Target, a DUF4385 domain-containing protein from leotiomyceta: MPKKKQANSPESTGYTFNPSDFPTPALSDEALRMSYRIARGEQGVLTFEPYKSILLPHWRFKTVPIAENSSSILYEAFTHYVKAGDLVGADMARKFIQMGMTRAKRYANHKGGKKYDRSARELEKEGGKRVELPKSEEHAGREEKLRASEVFRELWRRCTGDERYVELKAEFVAEQKRWDGGSKD

Starting nanobody, numbered sequentially along the chain: EVQLVESGGGLVQPGGSLRLSCAASGFDFEDYYMSWVRQAPGKGLEWIGRIQMDGYADYNPSLKSLVTISRDNSKNTLYLQMNSLRAEDTATYYCARESEESFFRDSPSFYNMDYWGQGTTVTVSS

Folding the sequences together gives this model.
Amino acid sequence: MPKKKQANSPESTGYTFNPSDFPTPALSDEALRMSYRIARGEQGVLTFEPYKSILLPHWRFKTVPIAENSSSILYEAFTHYVKAGDLVGADMARKFIQMGMTRAKRYANHKGGKKYDRSARELEKEGGKRVELPKSEEHAGREEKLRASEVFRELWRRCTGDERYVELKAEFVAEQKRWDGGSKD
Amino acid sequence: EVQLVESGGGLVQPGGSLRLSCAASGFDFEDYYMSWVRQAPGKGLEWIGRIQMDGYADYNPSLKSLVTISRDNSKNTLYLQMNSLRAEDTATYYCARESEESFFRDSPSFYNMDYWGQGTTVTVSS
């Protein structure tokens, strides 16, 4: 059967947020909840299940329309998790928004996303200092990618400044401190 | 050009407190993780802590009770509050910008600190 709902149909732009697509397993699973670390880098975020599999399908940033759709869905997920009291889900959604912001900007400033003349692995093996490559001023799609990055940044600021999220984060940190201390026994 | 300028160092008595500042320019400060690092006379570099773009800070466990890192993105300024200072805290204190590679990994690395200030000296002495 041919697919009639390609990018040019009204239905391709009409995702309706559904809370059942964003379950809250950290609320009922203390070990899962306490295994999350707020300081996780992108590697840790992209491997933290089940939240990675819940959120990653909605994360895209190649064009401004794609970034607008992706960031909107991820922001709705963030507010859903905050309302439910699921800090892990909320923080993961915020981190996906942040990754959209930082990766789109990296590609806007550097052809192919390469910023330095040497990788971190090369520096760890050889020592020395890496040098930042000049910013590319005229590669394809630079302005589009800068705009896509800004779409994510606007929502990232709203997530980061959300008062209930800040409260949940403080509560989570206190709970995790108690958990870590108890686990040592 | 990227510039990081530390200030606020000086002489302080044992038990005292000191707040260091790092003024940043030449880059989008709000887009980067930042670190504080110190070097005592005749010693190697010691990582103090890092702060993410949103203000979440991680610390060297051995220093966690003594220091607080904060940032004000509207002023392009990074801060280090130090309390209950001891003679062993005498050092040159540097701020450093972390490269975007720091977003990928959980652990800090000196190799990911691509620009450094010239440092400010703190002396803890009677």

All structures and binding outcomes described here were computed, and none was measured.

## Design 1: position 30

The first replacement in the binder was glutamate 30 to aspartate, in CDR1. Glu30 had formed salt bridges with target Arg153 and Arg157. Applied to the starting binder, the replacement was predicted to be highly detrimental to binding. No reliable pose emerged. The charge was unchanged, so the shorter side chain may have placed it poorly.

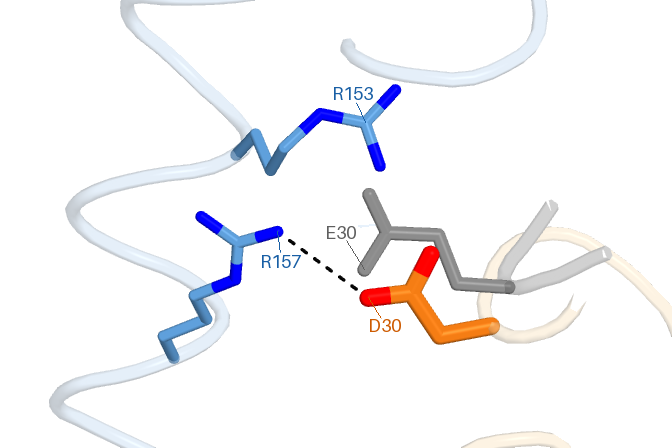
Glutamate 30 (gray) to aspartate (orange), with target Arg153 and Arg157 (blue). Dashes in these pictures mark polar contacts in a single prediction; the text goes by what most predictions agree on, which may be fewer bonds.

## Design 2: position 54

This design changed aspartate 54 to asparagine, in CDR2. Asp54 had formed salt bridges with target Arg94 and Lys169 and rested against Trp156 and Thr160. Carrying asparagine, the binder was expected to attach far less firmly. It could not be placed with confidence. Asparagine is similar in size but neutral, which suggested that the charge mattered.

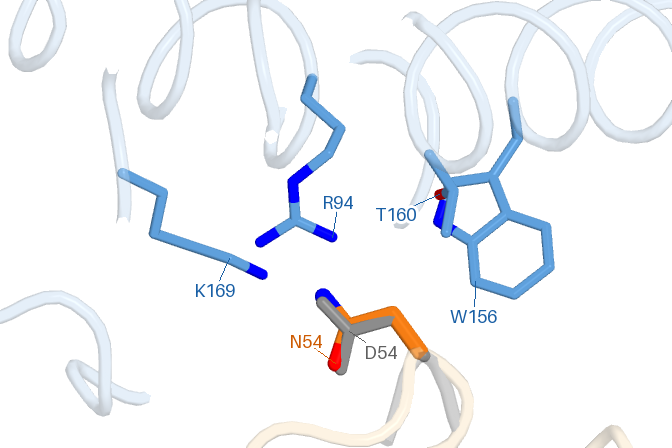
Aspartate 54 to asparagine, overlaid on the earlier pose, with target Arg94, Trp156, Thr160 and Lys169.

## Design 3: positions 32 and 114

Tyrosine 32 to glutamate in CDR1 came with aspartate 114 to leucine in CDR3. Tyr32 had hydrogen-bonded to target Lys115, while Asp114 had hydrogen-bonded to and lain against target Tyr116. The pair was worth a look because it severely impaired predicted binding. The complex was too uncertain to interpret. Leucine's side chain cannot hydrogen-bond, but neither replacement could be blamed alone.

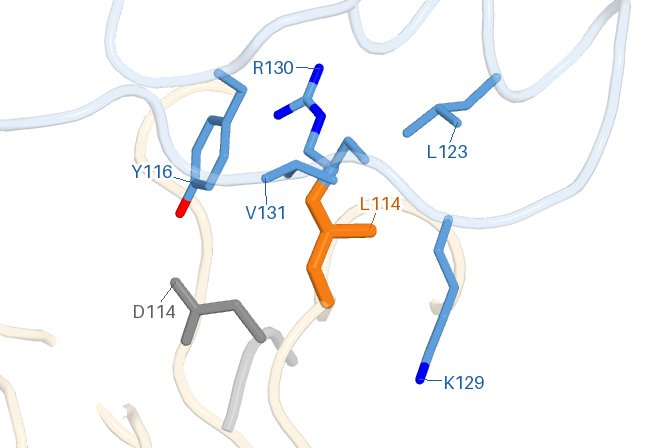
Aspartate 114 to leucine, with target Tyr116, Leu123 and Arg130.

## Design 4: positions 33 and 58

Tyrosine 33 to leucine in CDR1 was combined with aspartate 58 to glutamate in CDR2. Tyr33 had only grazed target Lys95 and Gln98, and Asp58 had brushed target Ala39. Together, the replacements were predicted to be very harmful to binding. No dependable pose was found, and such light contacts did not explain so large a loss.

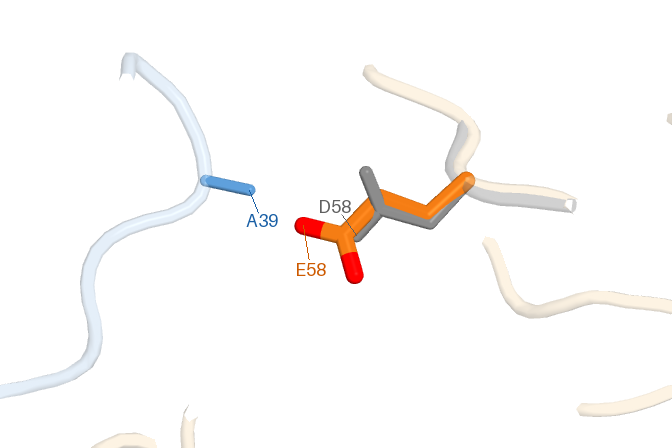
Aspartate 58 to glutamate, overlaid on the earlier pose, with target Ala39.

## Design 5: position 53

Next came methionine 53 to leucine, in CDR2. Met53 had sat against target Gln98, Thr102 and Trp156. With leucine, the binder was predicted to attach more firmly, and this became the working design. Leu53 kept the contacts with Gln98 and Trp156, and binder Gln52 gained a hydrogen bond to the backbone of target Ala39. A similarly hydrophobic but less flexible side chain may have helped seat the loop.

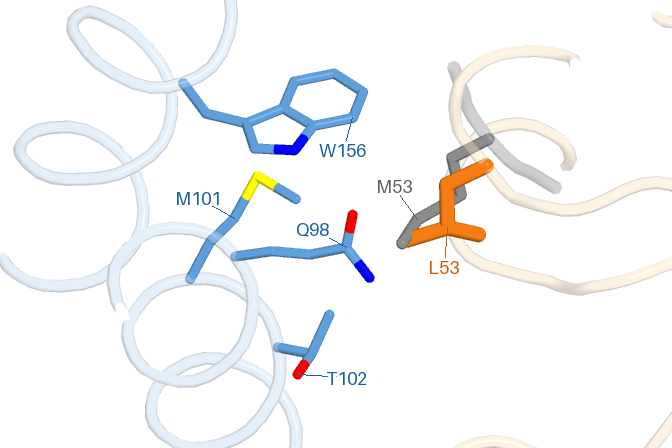
Methionine 53 to leucine, with target Gln98, Met101, Thr102 and Trp156.

## Design 6: position 97

This design changed arginine 97 to tyrosine, in CDR3. In the working design, Arg97 had no persistent contact with the target. The replacement deserved attention because it greatly weakened modelled binding. It yielded no trustworthy pose, and the working design's contacts offered no explanation.

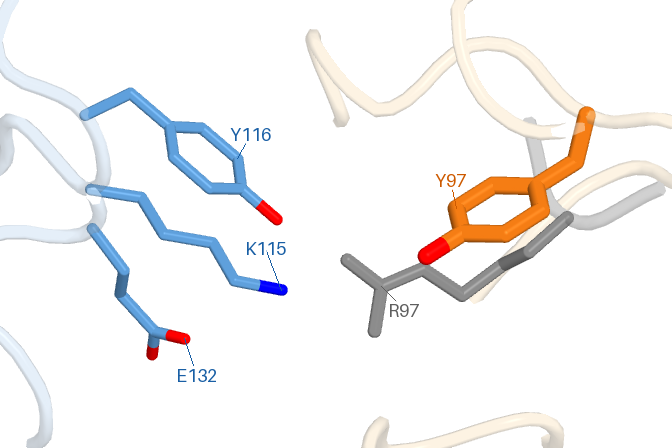
Arginine 97 to tyrosine, with target Lys115, Tyr116 and Glu132.

## Design 7: position 97

Arginine 97 to tryptophan altered the same residue, which still lacked a steady target partner. Applied to the working design, it was predicted to be strongly detrimental to binding. The pose was again uncertain. Arginine may have supported the shape of CDR3, or offered a useful charge near target Glu132, its salt-bridge partner in the starting complex.

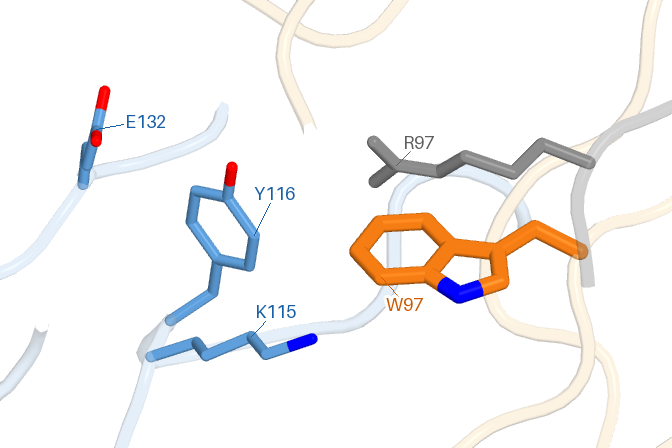
Arginine 97 to tryptophan, with target Lys115, Tyr116 and Glu132.

## Design 8: position 104

The replacement here was phenylalanine 104 to histidine, in CDR3. Phe104 had made backbone-to-backbone hydrogen bonds with target Glu42 and Gln43 and leaned on Gln43. Carrying histidine, the binder was expected to hold less firmly. His104 only skimmed target Gly41, Glu42 and Gln43, although binder Tyr32, Arg97 and Ser99 gained contacts elsewhere. The smaller, more polar ring probably anchored this stretch less well.

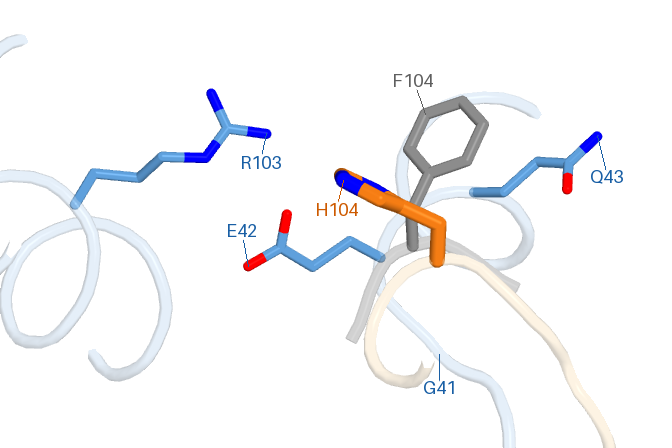
Phenylalanine 104 to histidine, with target Gly41, Glu42, Gln43 and Arg103.

## Design 9: position 104

Phenylalanine 104 to tryptophan replaced the same ring beside target Glu42 and Gln43. It was worth a look because it improved predicted binding, and it joined Leu53 in the working design. Trp104 preserved the backbone hydrogen bonds and lay against target Glu42, Gln43 and Leu46. The larger ring appeared to cover more surface without disturbing the backbone pairing.

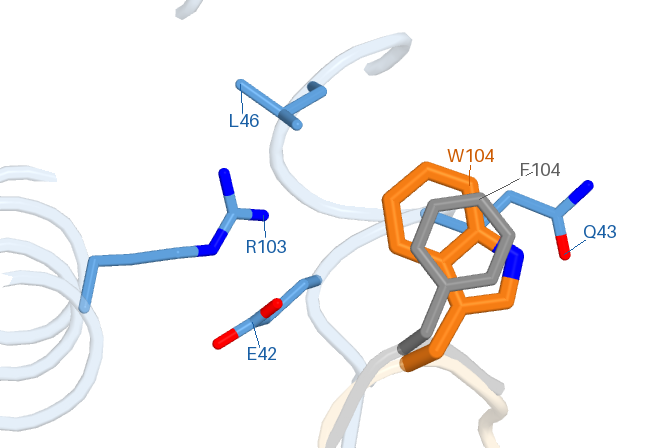
Phenylalanine 104 to tryptophan, with target Glu42, Gln43, Leu46 and Arg103.

## Design 10: position 53

This design changed leucine 53 to phenylalanine, where CDR2 had touched target Gln98 and Trp156. In this binder, the replacement was predicted to be highly unfavorable for binding. No reliable complex resulted. The rigid aromatic ring may have been too bulky for a space that accepted methionine and leucine.

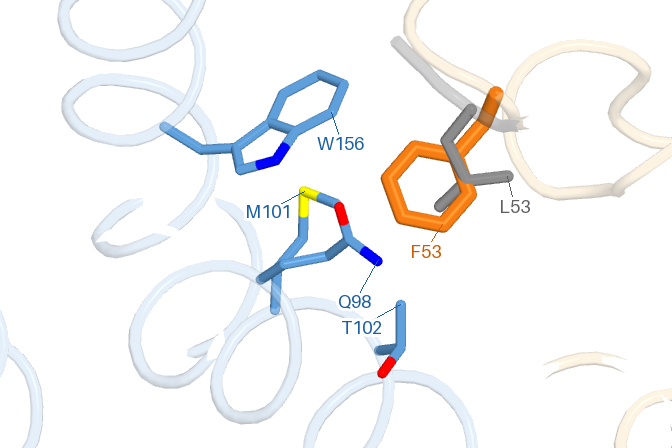
Leucine 53 to phenylalanine, overlaid on the earlier pose, with target Gln98, Met101, Thr102 and Trp156.

## Design 11: position 30

Glutamate 30 to methionine altered a CDR1 residue that had formed a salt bridge with target Arg157 in the working design. With methionine, the binder was predicted to attach less firmly. Met30 hardly reached target Arg153 and Arg157, while binder Glu101 and Tyr111 gained contacts with target Arg130 and Glu124, respectively. The lost salt bridge was a likely cause, though aspartate's larger penalty in the starting binder suggested that charge alone was not enough.

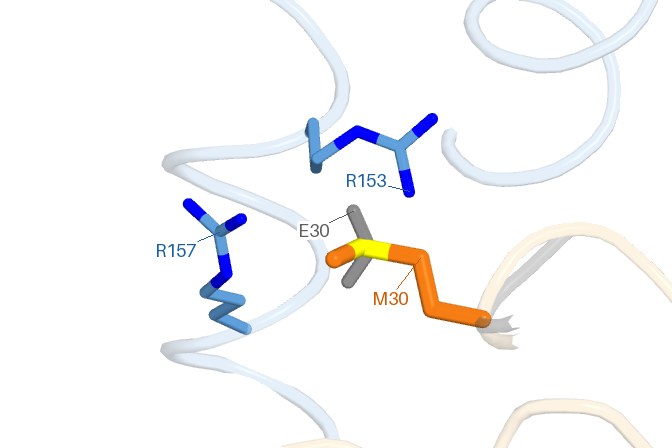
Glutamate 30 to methionine, with the earlier binder overlaid on the new pose beside target Arg153 and Arg157.

## Design 12: positions 28 and 103

Aspartate 28 to glycine in CDR1 accompanied phenylalanine 103 to methionine in CDR3. Asp28 had formed a salt bridge with target Lys105. Phe103 had rested on target Glu42 and Thr102, with a backbone hydrogen bond to Glu42. The pair was notable because it sharply impaired computed binding.

Gly28 made no lasting contact, and Met103 kept only the backbone bond. New contacts from binder Tyr33, Asp58 and Asp106 did not compensate. The missing charge, the missing ring or both could have been responsible.

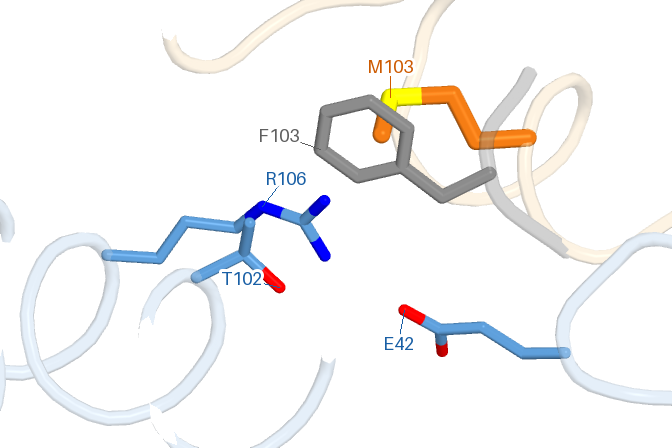
Phenylalanine 103 to methionine, with target Glu42, Thr102 and Arg106.

## Design 13: position 53

Leucine 53 to threonine changed the CDR2 side chain lying against target Gln98 and Trp156. Applied to the working design, it was predicted to be very detrimental to binding. The binder's placement was uncertain. Short, polar threonine probably could not fill the space as leucine and methionine had.

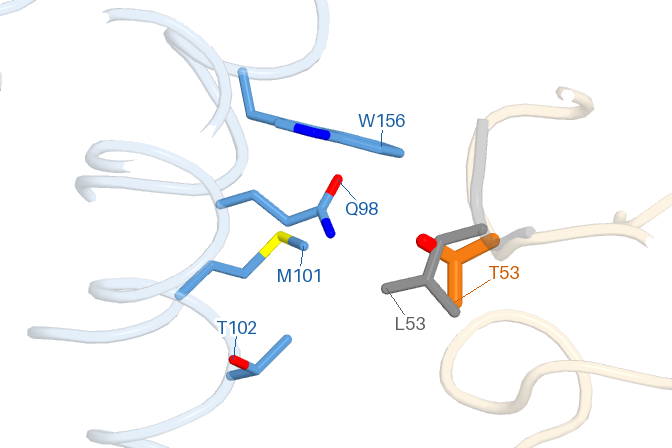
Leucine 53 to threonine, overlaid on the earlier pose, with target Gln98, Met101, Thr102 and Trp156.

## Design 14: positions 56 and 107

Tyrosine 56 to phenylalanine in CDR2 came with serine 107 to arginine in CDR3. Tyr56 had lain against target Ile38 and Ala39, while Ser107 had no regular target partner. Carrying both replacements, the binder was expected to attach more firmly, and both entered the working design.

Phe56 kept the same contacts, and Arg107 made no steady ones. Elsewhere, binder Glu30 gained a salt bridge with target Arg153, Tyr33 a hydrogen bond to target Gln98, and Asp58 a contact with target Ala39. A less polar ring may have suited the hydrophobic Ile38 and Ala39, but the effects of the two replacements could not be separated.

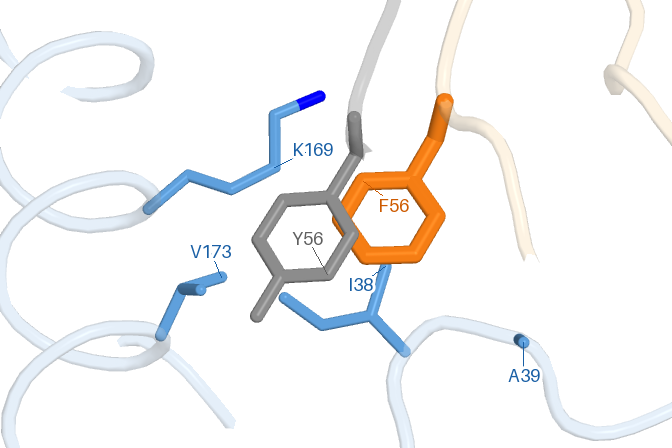
Tyrosine 56 to phenylalanine, with target Ile38, Ala39, Lys169 and Val173.

## Design 15: position 100

This design changed glutamate 100 to tryptophan, in CDR3. Glu100 had formed a salt bridge with target Lys115. The replacement was of interest because it left predicted binding about the same, and it was not carried forward. Trp100 rested against target Arg106, binder Arg105 gained a salt bridge with target Glu124, and binder Glu30 lost its bridge to target Arg153. The gains and losses may have cancelled.

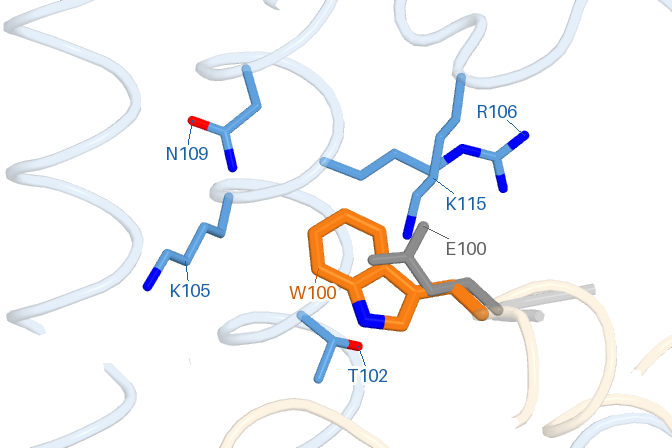
Glutamate 100 to tryptophan, with target Lys105, Arg106 and Lys115.

## Design 16: position 33

Tyrosine 33 to asparagine altered the CDR1 residue that had hydrogen-bonded to target Gln98. In this binder, it was predicted to be detrimental to binding. Asn33 found no stable partner. Binder Asp31 also stopped packing against target Lys105, and binder Asp54 lost its contacts with target Thr160 and Lys169. The tyrosine may have both reached Gln98 and steadied nearby residues.

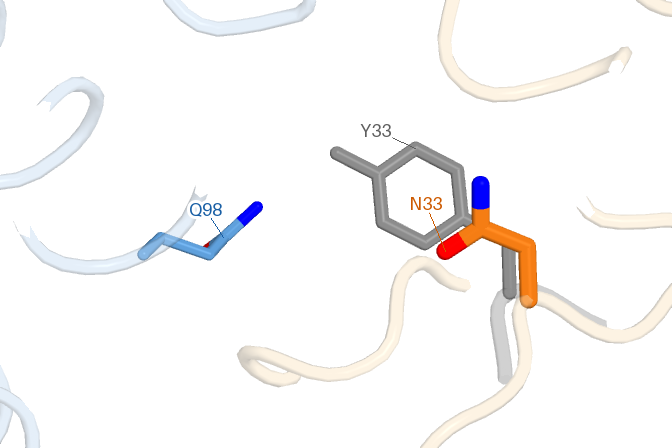
Tyrosine 33 to asparagine, with target Gln98.

## Design 17: positions 104 and 111

Tryptophan 104 to phenylalanine was paired with tyrosine 111 to glycine, both in CDR3. Trp104 had covered target Glu42, Gln43 and Leu46, hydrogen-bonding to Glu42 and Gln43, and Tyr111 had lain on target Leu123 and Glu124. With both replacements, the binder was predicted to hold less firmly.

Phe104 lost the Leu46 contact and some of the hydrogen bonding, and Gly111 merely brushed target Ala120 and Glu124. Binder Asp31, Asp54 and Phe103 also lost packing. The result fitted the earlier preference for tryptophan, so the cost of removing Tyr111 remained unclear.

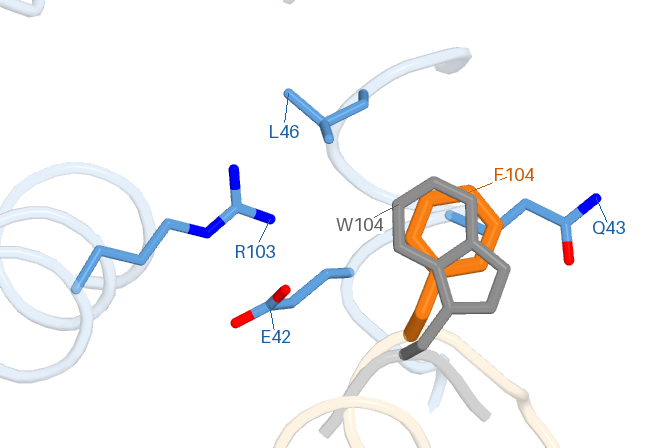
Tryptophan 104 to phenylalanine, with target Glu42, Gln43, Leu46 and Arg103.

## The top-ranked design

Design 14 ranked highest, with predicted binding far better than the start's and a confidently modelled interface. It carried methionine 53 to leucine, tyrosine 56 to phenylalanine, phenylalanine 104 to tryptophan and serine 107 to arginine.

Its sequence: EVQLVESGGGLVQPGGSLRLSCAASGFDFEDYYMSWVRQAPGKGLEWIGRIQLDGFADYNPSLKSLVTISRDNSKNTLYLQMNSLRAEDTATYYCARESEESFWRDRPSFYNMDYWGQGTTVTVSS

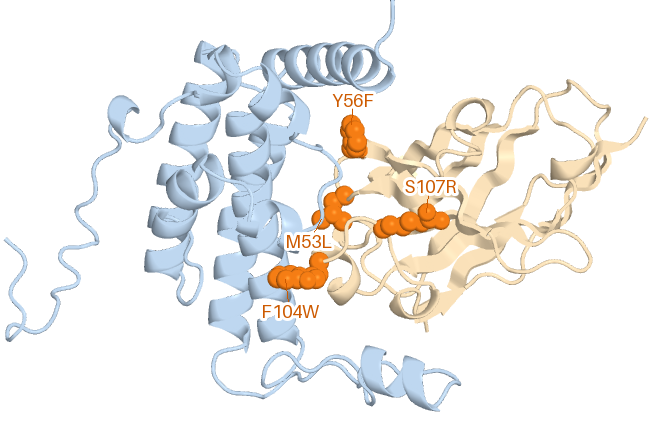
The whole final complex, with the target in pale blue, the binder in pale orange and side chains differing from the start as orange spheres.

## What the predictions favored

The predictions favored acidic binder residues facing the target's basic ones: Asp28, Glu30 and Asp31 toward Lys105 and Arg153, and Asp54 toward Arg94 and Lys169. Single replacements supported glutamate at binder position 30 and a negative charge at 54, whereas position 100 tolerated tryptophan.

For packing, they favored a medium-sized aliphatic residue at 53, preferably leucine, against target Gln98 and Trp156. At 104 they preferred tryptophan, which reached target Leu46 while keeping the backbone paired with Glu42 and Gln43. Binder Tyr33 and Arg97 were also worth keeping. Phenylalanine at 56 and 103, tyrosine at 32 and 111, and aspartate at 114 all contacted the target, but were tested only in paired replacements, as was Arg107, which had no steady contact.

The changes to avoid, by these predictions, were shortening or neutralizing Glu30, neutralizing Asp54, and introducing a bulky ring or small polar residue at 53, an aromatic residue at 97, asparagine at 33 or histidine at 104.